# Fitting a minibinder to an HPt domain

The site on this HPt domain-containing protein from Glaciimonas sp. PCH181 posed a mixed chemical problem. Leucines and aromatic rings offered a greasy surface, but acids, lysines and small polar residues lay close by. A binder had to cover the hydrocarbon while accommodating groups that are costly to take out of water.

Target sequence: MGAKTMMENAEENTGPDAELALLIQALGRDYADKLPAKFAQMFAALQNVRDNLDNALKRKEAVSELFHLLHSLSGSAGSFGFNTLGAQARQLEHKMTATMAADVWSESALTELRVGLSELEAHLPVMTIANPQQQDA

Starting minibinder, 73 residues: MKRVIIRFYQLMMRKLKRQLRRATSRREKMRVKRGFFTFYDVMVFLLDDYRGDPEMRRVKRQLDRERRKWLKV

Predicted starting complex, target first:
Amino acid sequence: MGAKTMMENAEENTGPDAELALLIQALGRDYADKLPAKFAQMFAALQNVRDNLDNALKRKEAVSELFHLLHSLSGSAGSFGFNTLGAQARQLEHKMTATMAADVWSESALTELRVGLSELEAHLPVMTIANPQQQDA
Amino acid sequence: MKRVIIRFYQLMMRKLKRQLRRATSRREKMRVKRGFFTFYDVMVFLLDDYRGDPEMRRVKRQLDRERRKWLKV
């Protein structure tokens, strides 16, 4: 089920809130469908950090892209019902923020982030695309 | 999907602004403010695939103007 927090806000009123609930469900499906590509983008951004350690401008651009994607995930996943994914993304975002503040992109730091992204990706719902409906529905 | 995102933006902005107008306590205003920033994060995610689209860039500019106002709530 998508967007629990957003659904609560949508259900406070009649009419327009019913339309919001339908929009949130459609957006939740689109969100889930896009998650694999977003993870591919995050892994690519992390690789770009590694590939550009000696180029501060390119490194900062790659760091910004990775942070933007991770922050966006951590801020939005819960709204579409992916609460575990969202909470774990927030924990990884915290680690990324600390690494950014220290500005030390050691092999250990890069490995921790890569492992964190891999673990986060493992939370992706198997049923995110036109797979069979939930068995209990 | 662009239409769905734009309609969602319009309806949520109306709802959040209405909730803010009707809030009578600081606690209520802060709850509505938190709701806006949750909505902002969702919109940033949704709009990310449309960075080259002029219509959706206008939506992003409107969203960012609203964010600046909502920081002061």

All structures and binding outcomes here were computed predictions, and none was measured.

In the starting model, binder helix 1 lay along the target's E19, L20, L23, I24 and L27. Helix 2 covered the target's Y31, S76 and F80 and reached K34, K38 and H68. Each mutant was built from and compared with the reference, meaning the best design so far, initially the starting one. Edits always name binder residues.

## The charged edges and the leucine patch

The Q19M/D48Q/D49E mutant seemingly had lower affinity than the reference, by prediction. Binder D48 had formed a salt bridge with target K38 and a hydrogen bond to H68, whereas neutral Q48 only hydrogen-bonded to K38. Binder D49 had bridged target K34 and K38, but the longer E49 engaged K34 alone. M19 lost a marginal contact with target E12. Poorer charge pairing was a plausible cause.

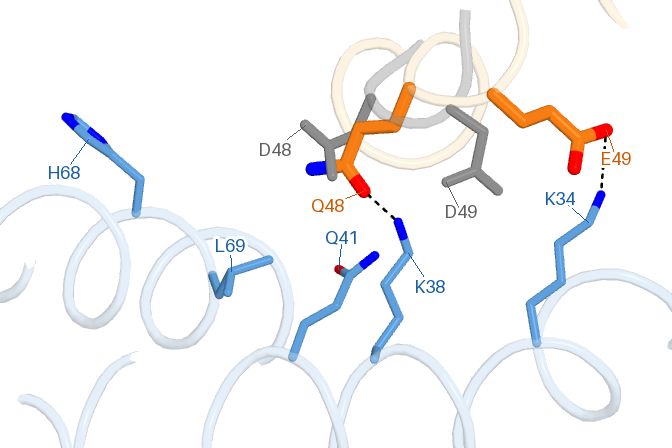
D48Q and D49E near target K34, K38 and H68, with old side chains gray, new ones orange and target residues blue. Throughout, dashed lines are the polar contacts of just the one model drawn; only those that persist from model to model count as bonds in the text.

For F8W/R31K/Y50K, the prediction was a probable impairment. Binder F8 had nestled among target M6, L20, I24 and L27; the larger W8 gained L23 but left M6 and L20. Binder K50 brought positive charge near target K34, and binder D49 lost its bridge to K38. Position 31 made no lasting contact either way. Both ring fit and repulsion may have mattered.

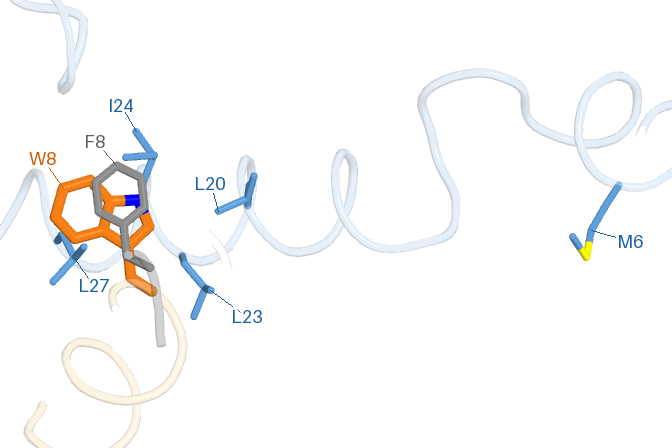
F8W beside target M6, L20, L23, I24 and L27.

Carrying R7Q/L46M/D48K, the binder was predicted to interact more weakly than the reference. Binder R7 had lain against target E19 and L23 and formed a salt bridge with E19; Q7 kept only L23. Reversing the charge at binder position 48 removed the bridge to target K38 and left just a graze of H68. M46 met target L27 as leucine had, so suspicion fell on the lost ion pairs.

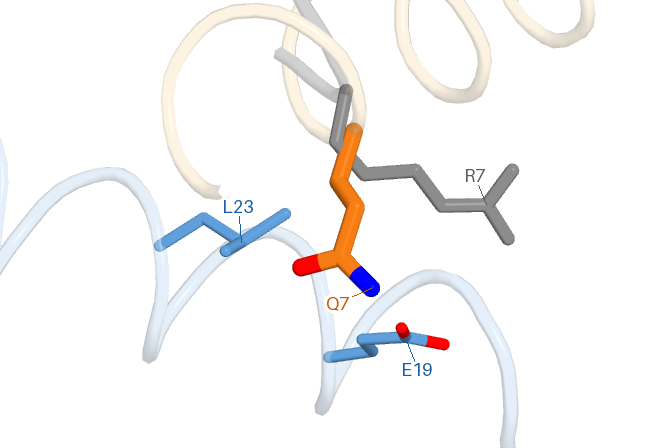
R7Q beside target E19 and L23.

The R7Y/K15E/R18K edits lowered predicted affinity. Binder Y7 still covered target E19 and L23, but offered E19 a hydrogen bond in place of a salt bridge. Binder K15 had touched target N9, hydrogen-bonded to its backbone and paired with D17. E15, with the same charge as D17, lost all of this and merely brushed P16. Position 18 had no stable partner before or after.

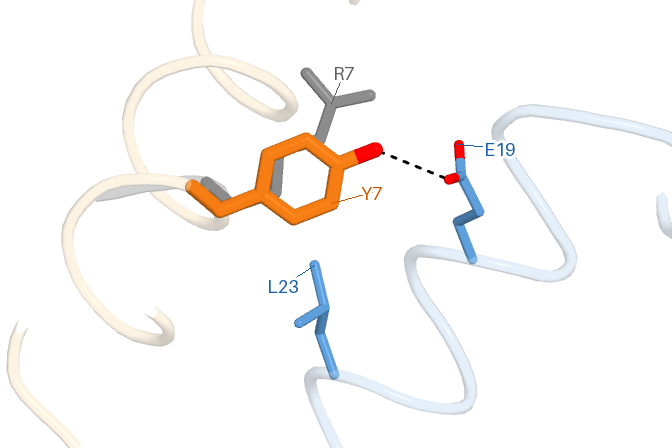
R7Y beside target E19 and L23.

M1F/R7Q/D48Q appeared to bind less tightly than the reference in the model. Binder F1 rested on target D30 just as methionine had. The two glutamines again gave up the salt bridges to target E19 and K38, though Q48 hydrogen-bonded to the latter. Its link to H68 went too, and binder F45 left target S76. Neutral amides were apparently poor substitutes for these charges.

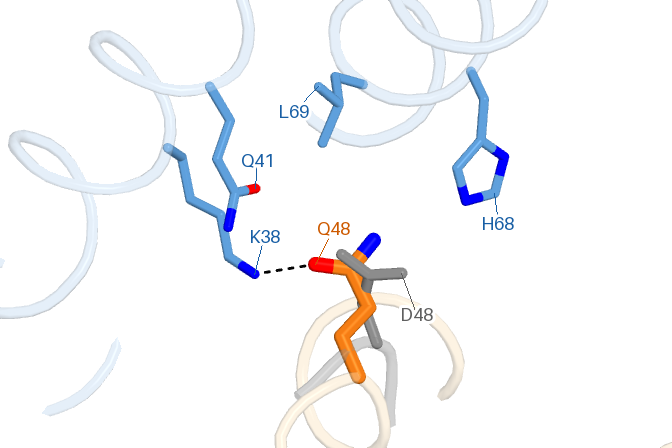
D48Q near target K38 and H68.

## The hydrophobic faces of the binder helices

V4I/S25D/F37L was a probable wash for predicted binding. Binder V4 had touched target L27, and isoleucine's extra carbon reached L23 too. Positions 25 and 37 had no regular target contact in either form. Binder F45 exchanged target S76 for L35, and binder D48 lost its hydrogen bond to H68. These small changes either cancelled or mattered little.

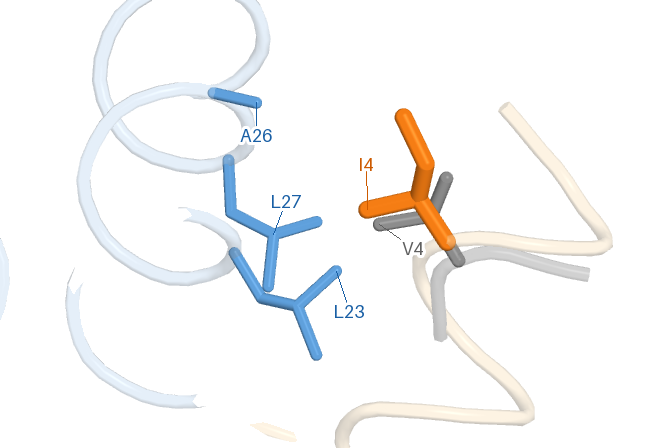
V4I beside target L23, A26 and L27.

With R7H/L11P/M12K, the modelled interaction was far weaker than that of the reference. Binder R7 had paired with target E19, L11 had covered E19 and L20, and M12 had also met L20. The mutant could not be placed reliably, so its contacts were unknown. Proline lacks the backbone NH that a helix needs, and lysine would put charge beside a leucine; either could have disrupted this face.

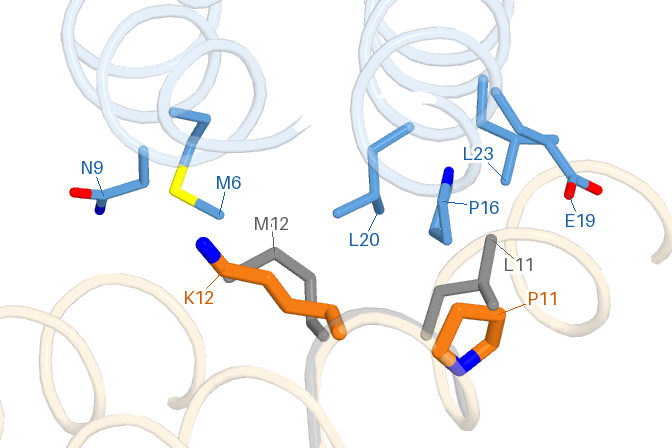
L11P and M12K near target E19, L20 and L23, with the mutant laid onto the earlier design's pose.

The effect of F8L/Q19H/V42Y was a large fall in predicted affinity. Of the residues binder F8 had covered, L8 retained only target L20. Binder V42 had sat on target S76 and F80, while the bulky Y42 lay on S79 and F80. Binder L46 gained F80, and H19 lost the faint touch on target E12. An underfilled leucine patch, perhaps with crowding at position 42, could explain the drop.

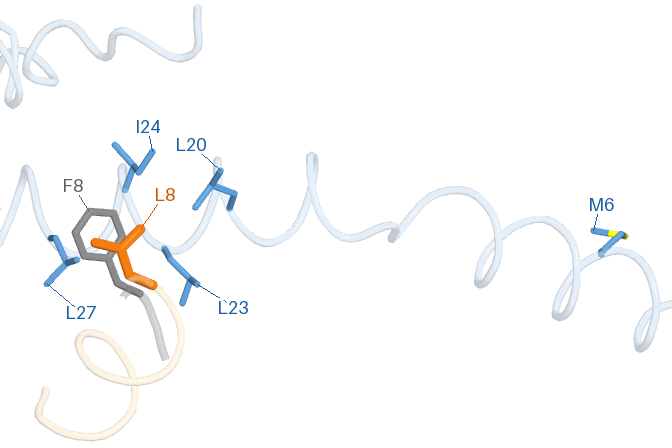
F8L beside target M6, L20, I24 and L27.

L11F/Q19Y/D49N seemed to have lower computed affinity than the reference. Binder F11 kept target E19 and L20 and added P16, but binder R7 no longer packed against E19. Uncharged N49 still touched target K34 but bridged neither lysine, and binder D48 lost its bond to H68. Y19 found no lasting partner. The added ring contact apparently did not offset the losses.

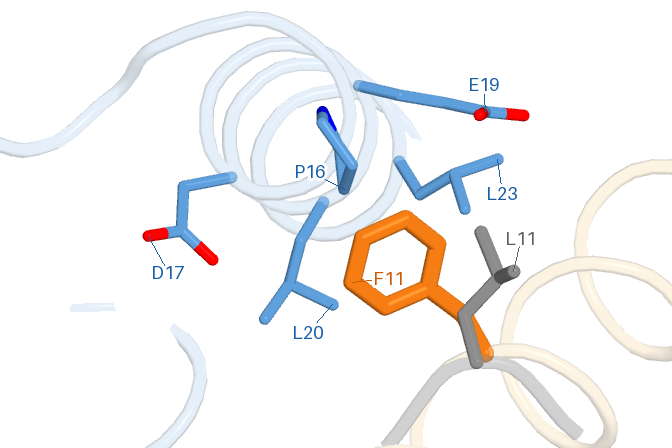
L11F beside target P16, E19 and L20.

## The target's N-terminal segment and the surface around S76

K15Y/Q19H/F45Q probably impaired binding, according to the model. Binder Y15 traded lysine's contacts for packing on target M7, A10 and L20 and a hydrogen bond to the A10 backbone, while H19 skimmed N9 and A10. Binder F45 had spanned target Y31, K38, S72 and S76; Q45 only hydrogen-bonded to S72 and touched S76. Binder L46 gained target F80, but D48 lost both partners. Removing the broad ring may have loosened helix 2.

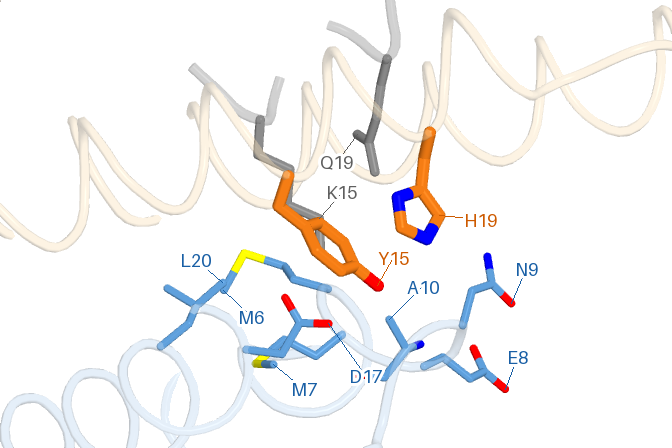
K15Y and Q19H near target M7, N9, A10 and L20.

Carrying F8L/F45M/R51K, the binder formed a weaker predicted interaction than the reference. Binder L8 only grazed the leucine patch. Flexible M45 kept target S76 and gained F80, but left Y31, K38 and S72. Binder D48 lost its bond to target H68, and both D48 and D49 lost their bridges to K38. Position 51 had no stable contact. Smaller hydrophobic groups seemed unable to replace the flat rings.

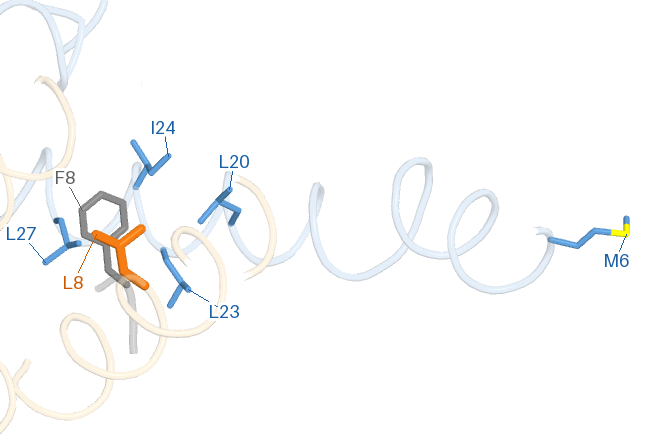
F8L beside target L20, L23, I24 and L27.

F39V/V42F/Y50W reduced the expected affinity. Binder F42 kept target F80 and reached L27 but left S76. Position 39 made no lasting contact, and W50 lost tyrosine's light touch on target K34. Binder F8 gained target L23, while F45 lost S72 and D48 its bridge to K38. As with tyrosine, a ring at position 42 may have displaced helix 2.

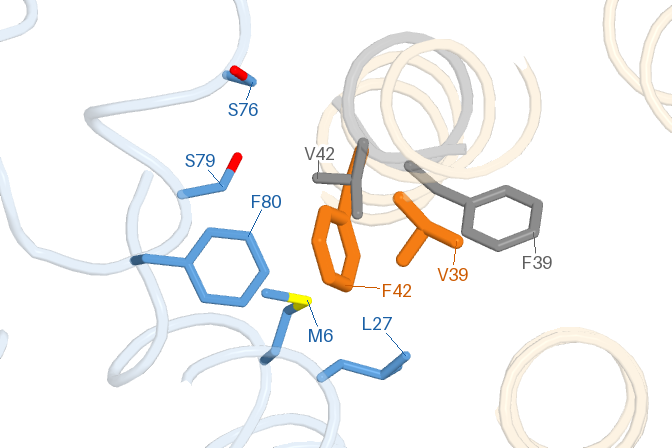
V42F and F39V with target L27, S76 and F80.

The R7A/K15S/D48E mutant's predicted affinity was apparently below that of the reference. Binder A7 touched target L23 but lost E19. Short S15 only brushed target N9 and A10, although binder Q19 now touched N9 and hydrogen-bonded to its backbone. E48 kept the bridge to target K38 without the bond to H68, and binder L11 left target L20. Shorter side chains plausibly left helix 1 less well supported.

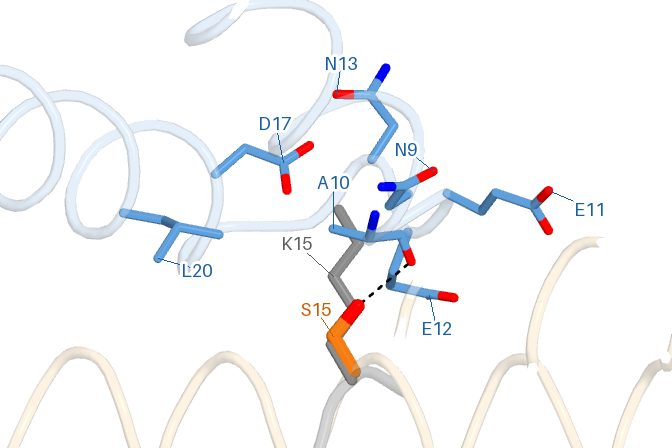
K15S near target N9, A10 and D17.

For L11A/K15R/F45Y, the computed outcome was a likely impairment. Binder A11 reached target L20 but no longer E19, and binder R7 also stopped packing on E19. R15 preserved lysine's contacts with target N9 but not the bridge to D17. Y45 held target Y31 and S76 while losing K38 and S72, and binder D48 lost its bridge to K38. Even the conservative edits thus came with fewer contacts.

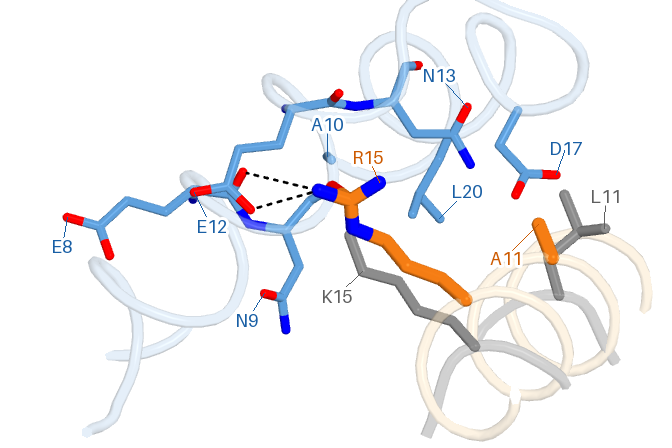
K15R and L11A near target N9, D17 and L20.

## The surfaces around target L20 and L27

With K15L/V44N/L46F, the modelled interaction was stronger than that of the reference, and this mutant became the new reference. Binder L46 had met only target L27, whereas F46 spread across L27, D30, Y31 and F80. L15 gave up lysine's polar contacts for a light touch on target L20, and N44 lost valine's marginal contact with H68. Binder R18 gained a hydrogen bond to target N13, and binder T38 touched target M1 and bonded to its backbone, while binder F45 left S72.

Aromatic packing at position 46 was the likeliest source of the gain, though no mutant isolated it. The bridge to target D17 was evidently dispensable in this combination.

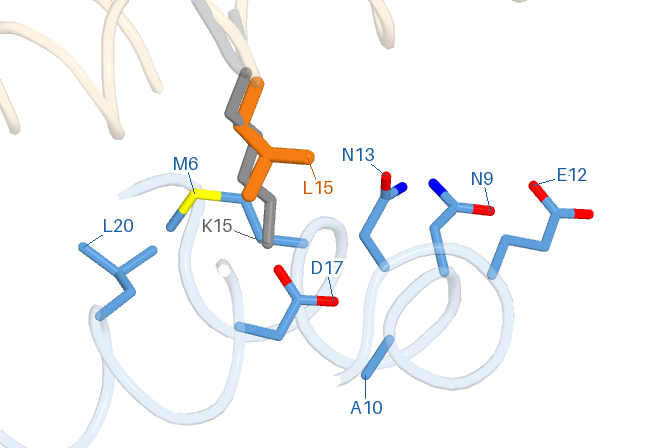
K15L near target N9, D17 and L20.

Adding L11I/T38R/W70F raised predicted affinity over the new reference, and these edits were also kept. Binder I11 covered target E19 and L20 as leucine had. R38 lost threonine's packing and hydrogen bond at target M1 and only skimmed M1, T5 and S79. Position 70, in binder helix 3, had no stable target contact either way. Binder R18 lost its earlier hydrogen bond to target N13, although the resulting model showed one to that residue's backbone. The contacts did not explain the gain.

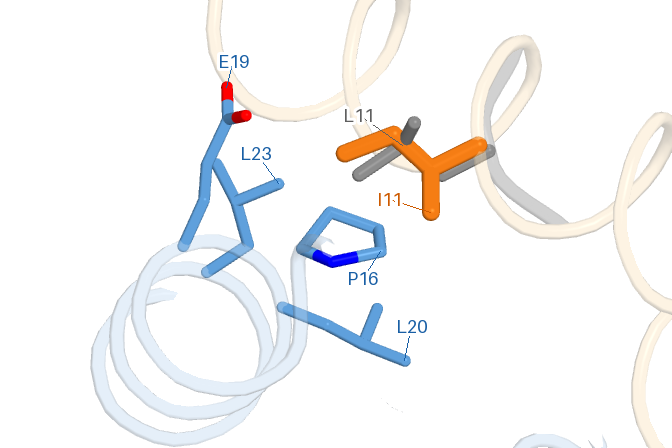
L11I beside target E19 and L20.

## The interface as a whole

The best design carried L11I/K15L/T38R/V44N/L46F/W70F. It was predicted to bind far better than the starting design, with a confidently modelled interface.

Final sequence: MKRVIIRFYQIMMRLLKRQLRRATSRREKMRVKRGFFRFYDVMNFFLDDYRGDPEMRRVKRQLDRERRKFLKV

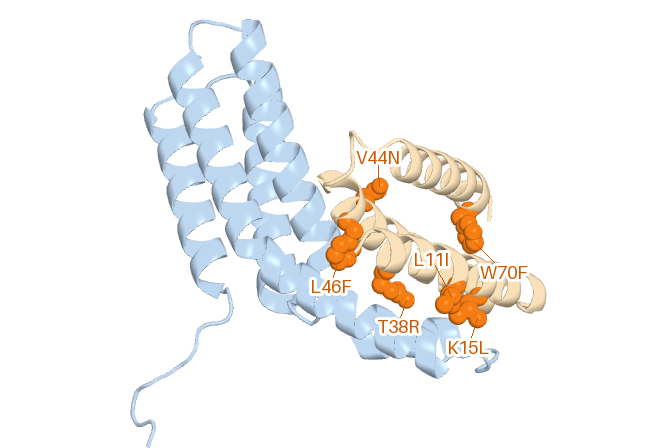
The final complex, with the target pale blue, the binder pale orange and side chains that differ from the start shown as orange spheres.

Because edits came in groups, each preference remained an inference. The predictions favored phenylalanine at binder position 8 for the target's L20, I24 and L27, at 45 for Y31, K38 and S76, and at 46 for L27, Y31 and F80. Around these rings they favored aliphatic side chains: valine or isoleucine at 4, isoleucine or leucine at 11, methionine at 12, leucine at 15 and compact valine at 42.

At the edges, they favored binder R7 opposite target E19, D49 opposite K34 and K38, and D48 beside H68, although D48 no longer bridged K38 in the final model. They weighed against removing those charges, adding positive charge near the target's lysines, resizing the ring at 8, replacing the one at 45, putting a ring at 42, and introducing proline or lysine into the hydrophobic face of helix 1.